The target was TsaB, the dimerization subunit of the tRNA threonylcarbamoyltransferase complex, from Rhodobacterales.

Target sequence: MTLTLGFDSSAAHCAAALLKDGVVIARHSEDMSRGQAERLMPMLEELLAAQGVGWPDLTRIGVGTGPGNFTGIRIAVAAARGLALSLGIPALGVTTFEAIRMDAQGAAAVPAPQGLYHVEGQVGQIRTVAMETLNGATLPPEPAELAVRIARLASVKVPGARPAPLYLRPADAAPARDAPPTILT

Starting nanobody, numbered sequentially: QVQLQESGGGLVQPGSSLRLSCAASGFDFSEYEMHWVRQAPGKGPEWVSSINAFFDFKNYATSVKGRFSISRDNPSKTLYLQMNSLRPEDSAVYYCARDNDDSNEFGRDGLDYRGQGTQVTVSS

Backbone model:
């Protein structure tokens, strides 16, 4: 039996979903422009309690890694990392681009500040463009559906490095840090 | 600019306690995971403990678990390490560090260190 909790706070929401043996058994979202740090964990506890399950029943954590609101992504990623460590289960990061592409082919786009969009045409190749150049790109689903897709993808990903916010970068990604640090001298 | 300043080290006997502090400035302290790392003479750095951003989840190296306690006070932007039942092998310079894997900067690996560390010496 598998029980995957997926959640996201990469935009003006807190959203979560619970997946049991491939079946969505709960989904929820709340719109908010701030307060995600205070609301996320209580909301997750309420979601689990409504289904009669506890934290020890979870087998995986899935978390949205953006792109999106910088502080919001960090809140969700911090929660996922903390839960994974305390429960002894894997946490898996899912980008908003990956979630979009579960049900769509072609370019995926995520809103960015100043009316711009981050667009991923080919995996790993992200451009920032104006709205008039979006032709054919698919936008994110509603927040509750976003959380569902995060849970579904996390349930089948191979566990590895801890989740980290999606960095906007050239072809090489910044590595996740799972090892002891380097001391600067 | 990120600044970190460690204090609270000293020379103590085995079995003693010390409380280290790390004063932080130049960033939104509450939004970052914070770490303690130590380095003994002639050895590489050893990760000691971390405390999660936003939610205060804590983790410890097996060598210190049950003896050390990490905490933070976000209003004062201060990180703490309570060290109990100190042993000679705990002797090291202790550094606090900010987790920087949330950065878009490439080539950065590990943690941000800005302070000089604080010396802890445990000897009979």
């Amino acid at each position: 039996m598998t029980l995957t909790l997926g959640f996201d706070s990469s935009a003006a929401h807190c959203a979560a979903a619970l997946l049991k043996d491939g079946v969505v058994i709960a989904r929820h979202s709340e719109d908010m422009s701030r307060g995600q740090a205070e609301r996320l964990m209580p909301m997750l506890e309420e979601l689990l309690a409504a289904q009669g399950v506890g934290w020890p029943d979870l087998t995986r954590i899935g978390v949205g890694t953006g792109p999106g609101n910088f502080t919001g992504i960090r809140i969700a990623v911090a929660a996922a990392r903390g839960l994974a460590l305390s429960l002894g289960i894997p946490a898996l990061g899912v980008t908003t681009f990956e979630a979009i592409r579960m049900d769509a082919q072609g370019a995926a786009a995520v809103p960015a500040p100043q009316g711009l969009y981050h667009v991923e045409g080919q995996v790993g190749q992200i451009r920032t463009v104006a709205m008039e150049t979006l032709n054919g790109a698919t936008l994110p689903p509603e927040p509750a559906e976003l959380a569902v897709r995060i849970a579904r993808l996390a349930s089948v990903k191979v566990p590895g490095a801890r989740p980290a916010p999606l960095y906007l970068r050239p072809a090489d990604a910044a590595p996740a840090r799972d090892a002891p640090p380097t001391i600067l001298t | 600019q990120v600044q970190l300043q460690e204090s609270g080290g000293g020379l103590v006997q085995p079995g003693s306690s010390l409380r280290l502090s790390c004063a932080a400035s130049g960033f939104d302290f509450s939004e970052y995971e914070m770490h303690w790392v130590r380095q003994a003479p002639g050895k590489g750095p050893e990760w000691v403990s971390s405390i999660n951003a936003f939610f205060d989840f804590k983790n410890y190296a097996t060598s210190v678990k049950g003896r050390f306690s990490i905490s933070r006070d976000n209003p004062s932007k201060t990180l703490y390490l309570q060290m109990n039942s100190l042993r000679p092998e705990d002797s090291a310079v202790y550094y606090c560090a900010r987790d920087n894997d949330d950065s878009n900067e490439f080539g950065r690996d590990g943690l941000d260190y800005r302070g000089q560390g604080t010396q802890v010496t445990v000897s009979s």

All structures and outcomes were computed from predicted models of the interface, not measured.

The first mutant changed Phe54 to Gln in CDR2 and Asp102 to Ile in CDR3. Phe54 had rested against target Arg74 and Ile75, while Asp102 had grazed target Tyr167. The pair was expected to hurt greatly, and the starting design remained the template. No reliable pose emerged, perhaps because the interface needed the phenyl ring.

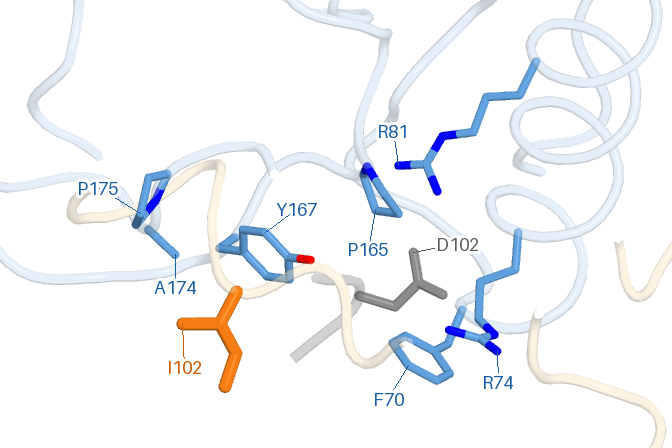
Asp102 to Ile, overlaid on the template's pose near target Phe70, Pro165 and Tyr167, with the old side chain gray, the new one orange and target residues blue. Only one of the repeated predictions is pictured each time, with dashes for its possible hydrogen bonds; the discussion ignores those that don't recur across predictions.

In CDR3, Asp101 to Pro was combined with Phe106 to Pro. Asp101 had brushed target Arg81, Arg162 and nearby loop residues, and Phe106 had no stable contact. These mutations were expected to help, and both entered the template. In a shifted pose, Pro101 lay against target Arg74 and hydrogen-bonded through its backbone to Arg81, while Pro106 just reached Arg162. Binder Asp102 and Glu105 also gained hydrogen bonds. Either proline may have favored a loop shape that suited the target.

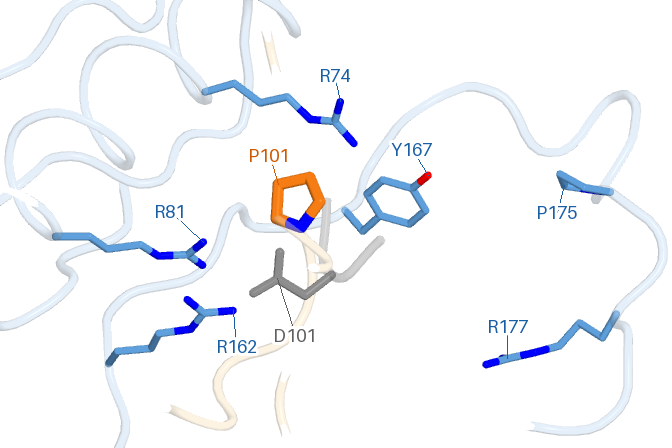
Asp101 to Pro, with target Arg74, Arg81 and Arg162.

The next mutant carried Pro101 to Tyr and Gly110 to Glu. Pro101 had contacted target Arg74 and Arg81, whereas Gly110 had no lasting partner. The changes were expected to hurt. Tyr101 met target Arg74, Arg81 and Pro165, and Glu110 stayed free, but the binder moved and its Asn100 and Ser103 lost backbone hydrogen bonds. The larger ring may have displaced CDR3.

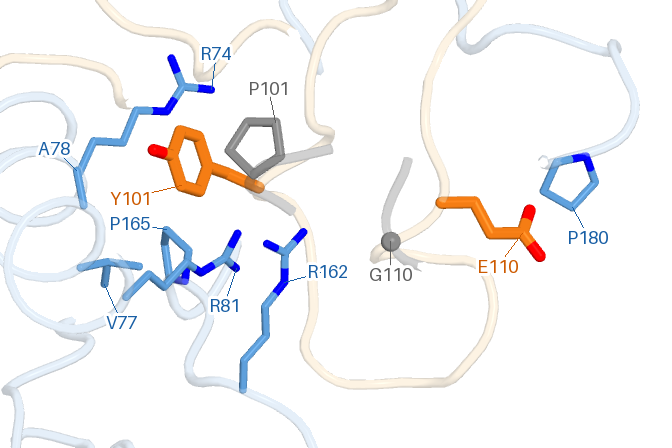
Pro101 to Tyr and Gly110 to Glu, with target Arg74, Arg81 and Pro165.

Asn100 to Tyr and Asn104 to His altered two residues whose backbones had bonded to target Arg162. This combination was expected to hurt. Tyr100 packed and hydrogen-bonded with target Tyr167, but His104 disengaged and the shifted pose cost CDR2 some packing. The new contact apparently did not make up for losing both bonds to Arg162.

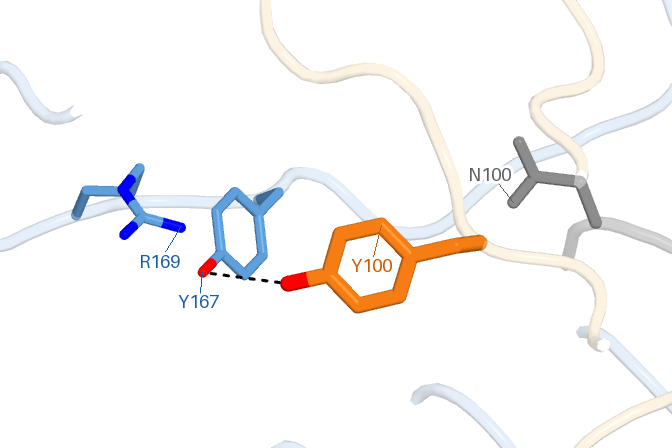
Asn100 to Tyr, with target Tyr167 and Arg169.

Tyr32 to Asn in CDR1 accompanied Arg108 to Lys in CDR3. Tyr32 had lightly touched target Arg74, and Arg108 had leaned on the target's terminal Leu184 and Thr185. Together they were expected to hurt. The pose moved and neither replacement held a contact, possibly because both had less reach.

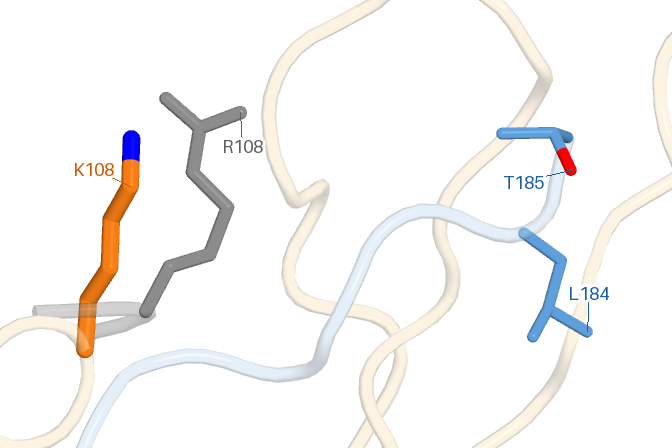
Arg108 to Lys, with target Leu184 and Thr185.

Phe55 to Trp in CDR2 was paired with the reversion Pro106 to Phe. Phe55 had covered the target's helical residues Met41, Ile75, Ala78 and Ala79, and Pro106 had grazed Arg162. The mutations were expected to hurt. Yet Trp55 added target Ala37 and Leu40 and a hydrogen bond to the Ile75 backbone, and Phe106 met target Ala161 and Arg162. The contacts did not explain the result.

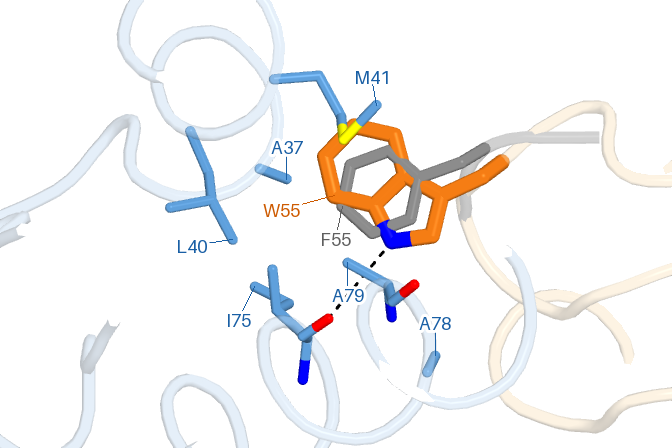
Phe55 to Trp, with target Ala37, Leu40, Met41 and Ile75.

Phe55 to Tyr and Pro101 to Ile replaced the ring on that hydrophobic patch and the proline beside target Arg74 and Arg81. They were expected to hurt severely. In an altered pose, Tyr55 bonded to the backbone of target Ala37 but left Ile75 and Ala78, while Ile101 kept the proline's contacts and added Pro165. The hydroxyl may have drawn the ring off the patch, or CDR3 may have needed proline's rigidity.

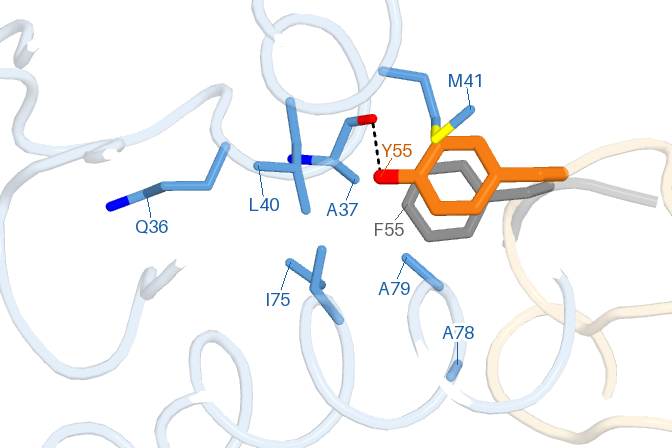
Phe55 to Tyr, with target Ala37, Met41 and Ala79.

Another mutant joined Phe54 to Ala with Asn100 to Glu. Phe54 had sat against target Arg74, Ile75 and Ala78, and the Asn100 backbone had bonded to Arg162. This pairing was expected to hurt greatly. The binder could not be placed with confidence, plausibly because a methyl group could not fill the ring's space, although Glu100 may have contributed.

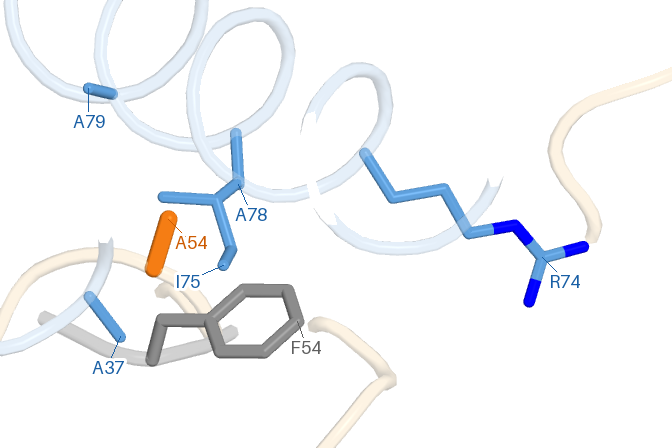
Phe54 to Ala, overlaid on the template's pose near target Arg74, Ile75 and Ala78.

Phe55 to Trp was then combined with Asn104 to Asp. Phe55 had occupied the patch around target Met41, and Asn104 had contacted target Ala161 and Arg162. The two were expected to hurt. Trp55 again spread across more of the patch and Asp104 preserved its contacts, but binder Asp102 lost its hydrogen bond to target Tyr167. Two setbacks with Trp55 suggested that its bulk fitted poorly, though it was never tested alone.

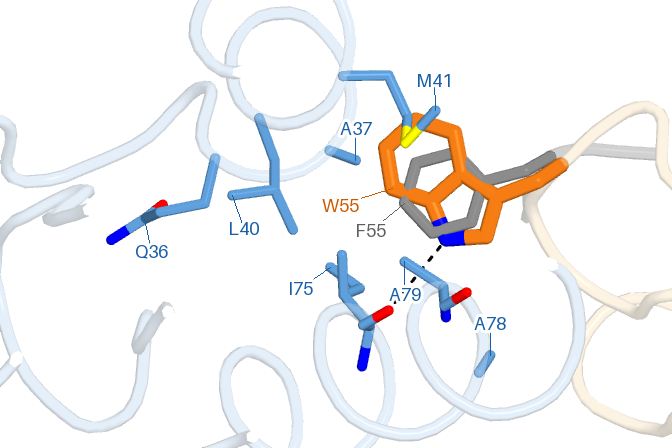
Phe55 to Trp, with target Met41, Ile75, Ala78 and Ala79.

Asn59 to Met came with Pro101 to Tyr. Asn59 had touched target Leu85, and Pro101 had engaged target Arg74 and Arg81. These changes were expected to hurt badly. Met59 stayed on Leu85, while Tyr101 moved onto target Arg81, Pro165 and Tyr167. As in the earlier Tyr101 mutant, the pose shifted and binder Asn100 lost its backbone bond, which pointed to the tyrosine as one cause.

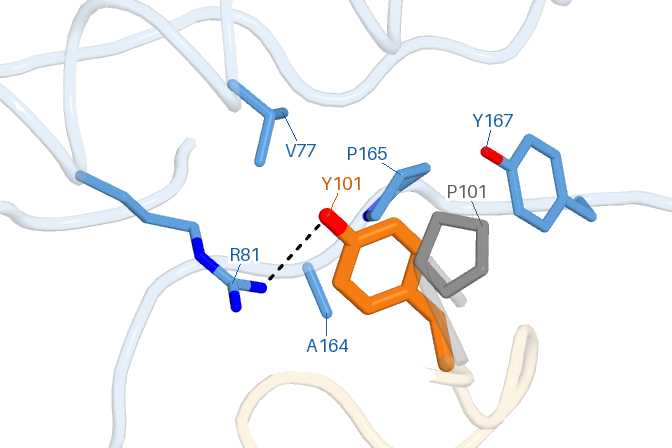
Pro101 to Tyr, with the template overlaid on the new pose near target Arg81, Pro165 and Tyr167.

Phe54 to Tyr and Phe57 to Glu both lay in CDR2. Phe54 had contacted target Arg74, Ile75 and Ala78, and Phe57 had covered target Met41, Gly82 and Leu83. The mutations were expected to hurt greatly. No dependable pose was found, and the added hydroxyl and charge probably suited this largely nonpolar surface poorly.

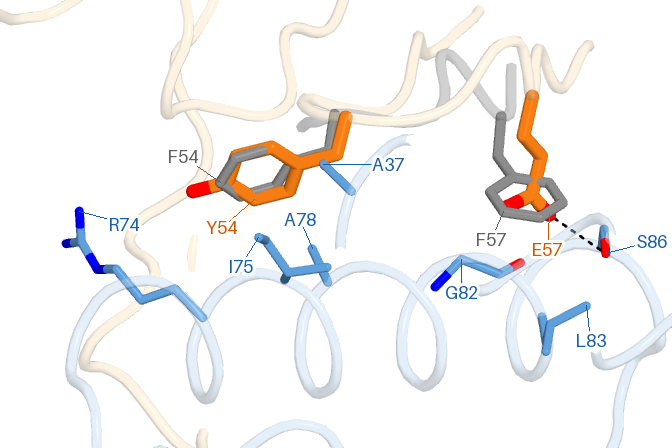
Phe54 to Tyr and Phe57 to Glu, with target Ile75, Ala78, Gly82 and Leu83.

Phe54 to Gly was tried with Asp102 to Gln. Phe54 had lain on the target helix around Ile75, while Asp102 had formed a salt bridge with target Arg74 and a hydrogen bond with Tyr167. The pair was expected to hurt severely. Once more a mutant lacking Phe54 had no reliable pose, consistent with that ring anchoring the binder.

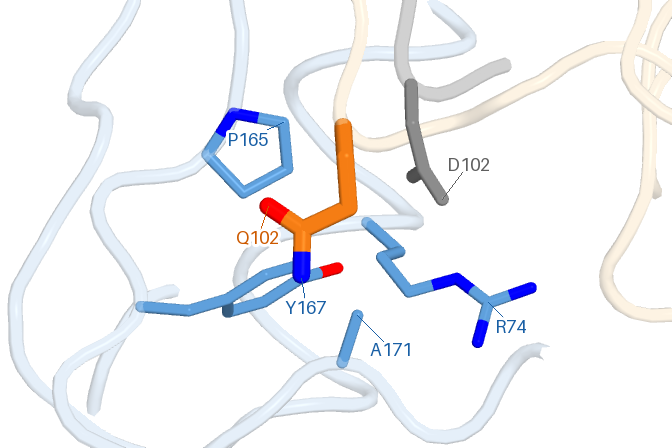
Asp102 to Gln, with target Arg74, Pro165 and Tyr167.

Asp102 to Phe and Asn104 to Glu followed. Asp102 had engaged target Arg74 and Tyr167, and Asn104 had met target Ala161 and Arg162. The combination was expected to help and became the template. Phe102 settled against target Phe70, Pro165 and Tyr167, Glu104 kept the asparagine's contacts, and binder Glu31 and Tyr32 gained contacts with Arg74. An aromatic ring probably suited this cluster of target rings better than a carboxylate, although the mutations were not separated.

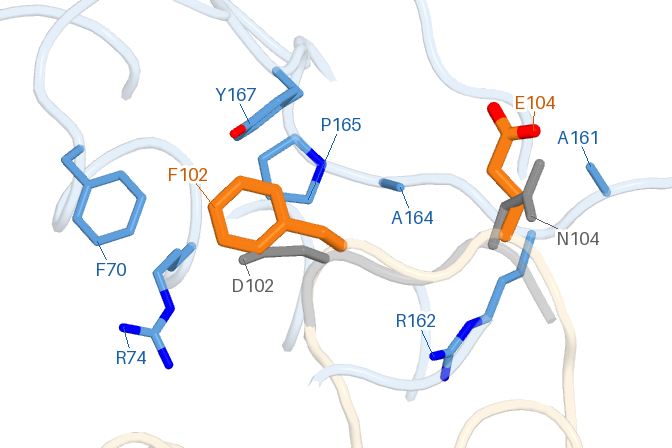
Asp102 to Phe and Asn104 to Glu, with target Phe70, Arg162, Pro165 and Tyr167.

Further along CDR3, Glu105 to Tyr accompanied Arg108 to Leu. The Glu105 backbone had bonded to target Arg162, and Arg108 had no stable contact in this template. The changes were expected to help, and both were carried forward. Tyr105 kept the backbone bond and Leu108 remained free, so the contacts offered no explanation.

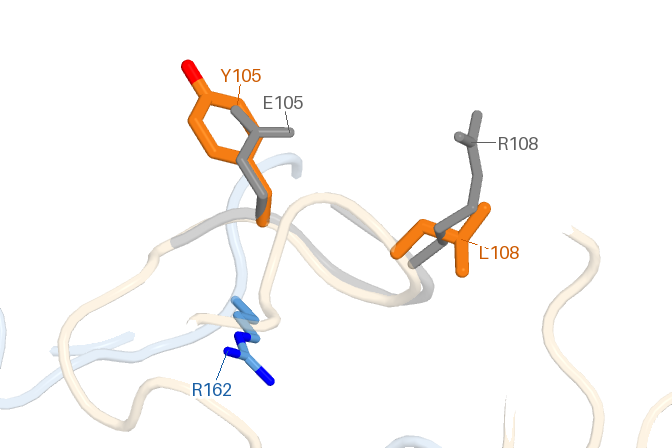
Glu105 to Tyr and Arg108 to Leu, with target Arg162.

Phe54 to Trp was paired with Phe57 to Ser. Phe54 had rested on target Arg74, Ile75 and Ala78, and Phe57 on target Gly82, Leu83 and Ser86. They were expected to hurt. In a shifted pose, Trp54 retained its partners and added target Ala37, but Ser57 held none. Lost packing at position 57 was a likely cause.

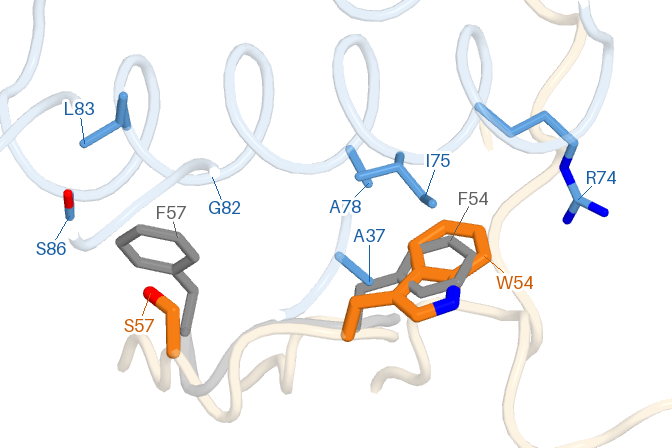
Phe54 to Trp and Phe57 to Ser, with target Ala37, Ile75, Gly82 and Leu83.

Phe57 to Leu and Phe102 to Tyr changed the rings lying near target Leu83 and Tyr167, respectively. They were expected to make little difference, and the template was retained. Although the pose moved, Leu57 still covered target Gly82 and Leu83, and Tyr102 still met Phe70, Pro165 and Tyr167. Both replacements apparently preserved the chemistry that mattered.

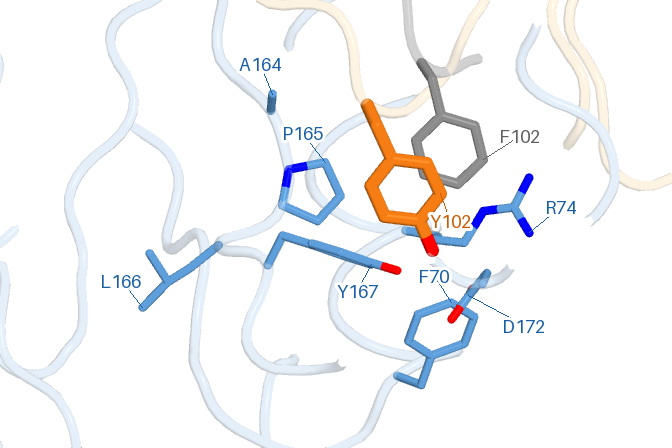
Phe102 to Tyr, with target Phe70, Pro165 and Tyr167.

The best design carried Asp101 to Pro, Asp102 to Phe, Asn104 to Glu, Glu105 to Tyr, Phe106 to Pro and Arg108 to Leu. Together these CDR3 mutations were expected to help greatly relative to the start, and the interface was predicted with confidence.

Final sequence: QVQLQESGGGLVQPGSSLRLSCAASGFDFSEYEMHWVRQAPGKGPEWVSSINAFFDFKNYATSVKGRFSISRDNPSKTLYLQMNSLRPEDSAVYYCARDNPFSEYPGLDGLDYRGQGTQVTVSS

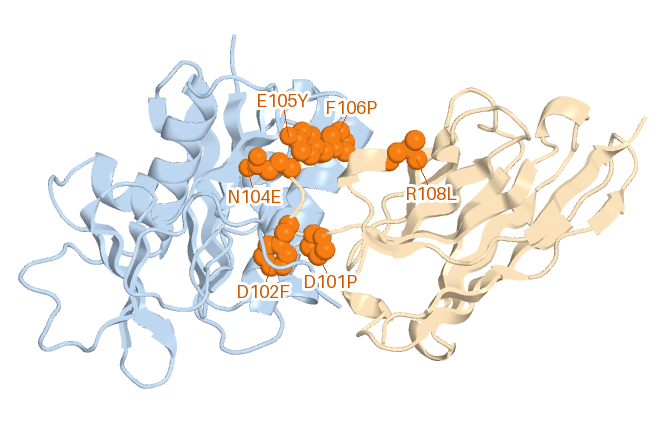
The final complex, with the target pale blue, the binder pale orange and side chains that differ from the start as orange spheres.

Overall, the predictions favored a hydrophobic CDR2 against the target's helices, with Phe at binder positions 54 and 55 and Phe or Leu at 57. In CDR3 they favored Pro101 beside target Arg74, together with Pro106, and Phe or Tyr at 102 against target Phe70, Pro165 and Tyr167. Target Arg81 and Arg162 were held by salt bridges from binder Asp99 and by backbone hydrogen bonds from positions 100, 101 and 103 to 105, so loop shape appeared important there. With the caveat that all mutations came in pairs, the predictions argued against replacing Phe54, enlarging Phe55, putting Ser or Glu at 57, or placing bulky side chains at 100 and 101.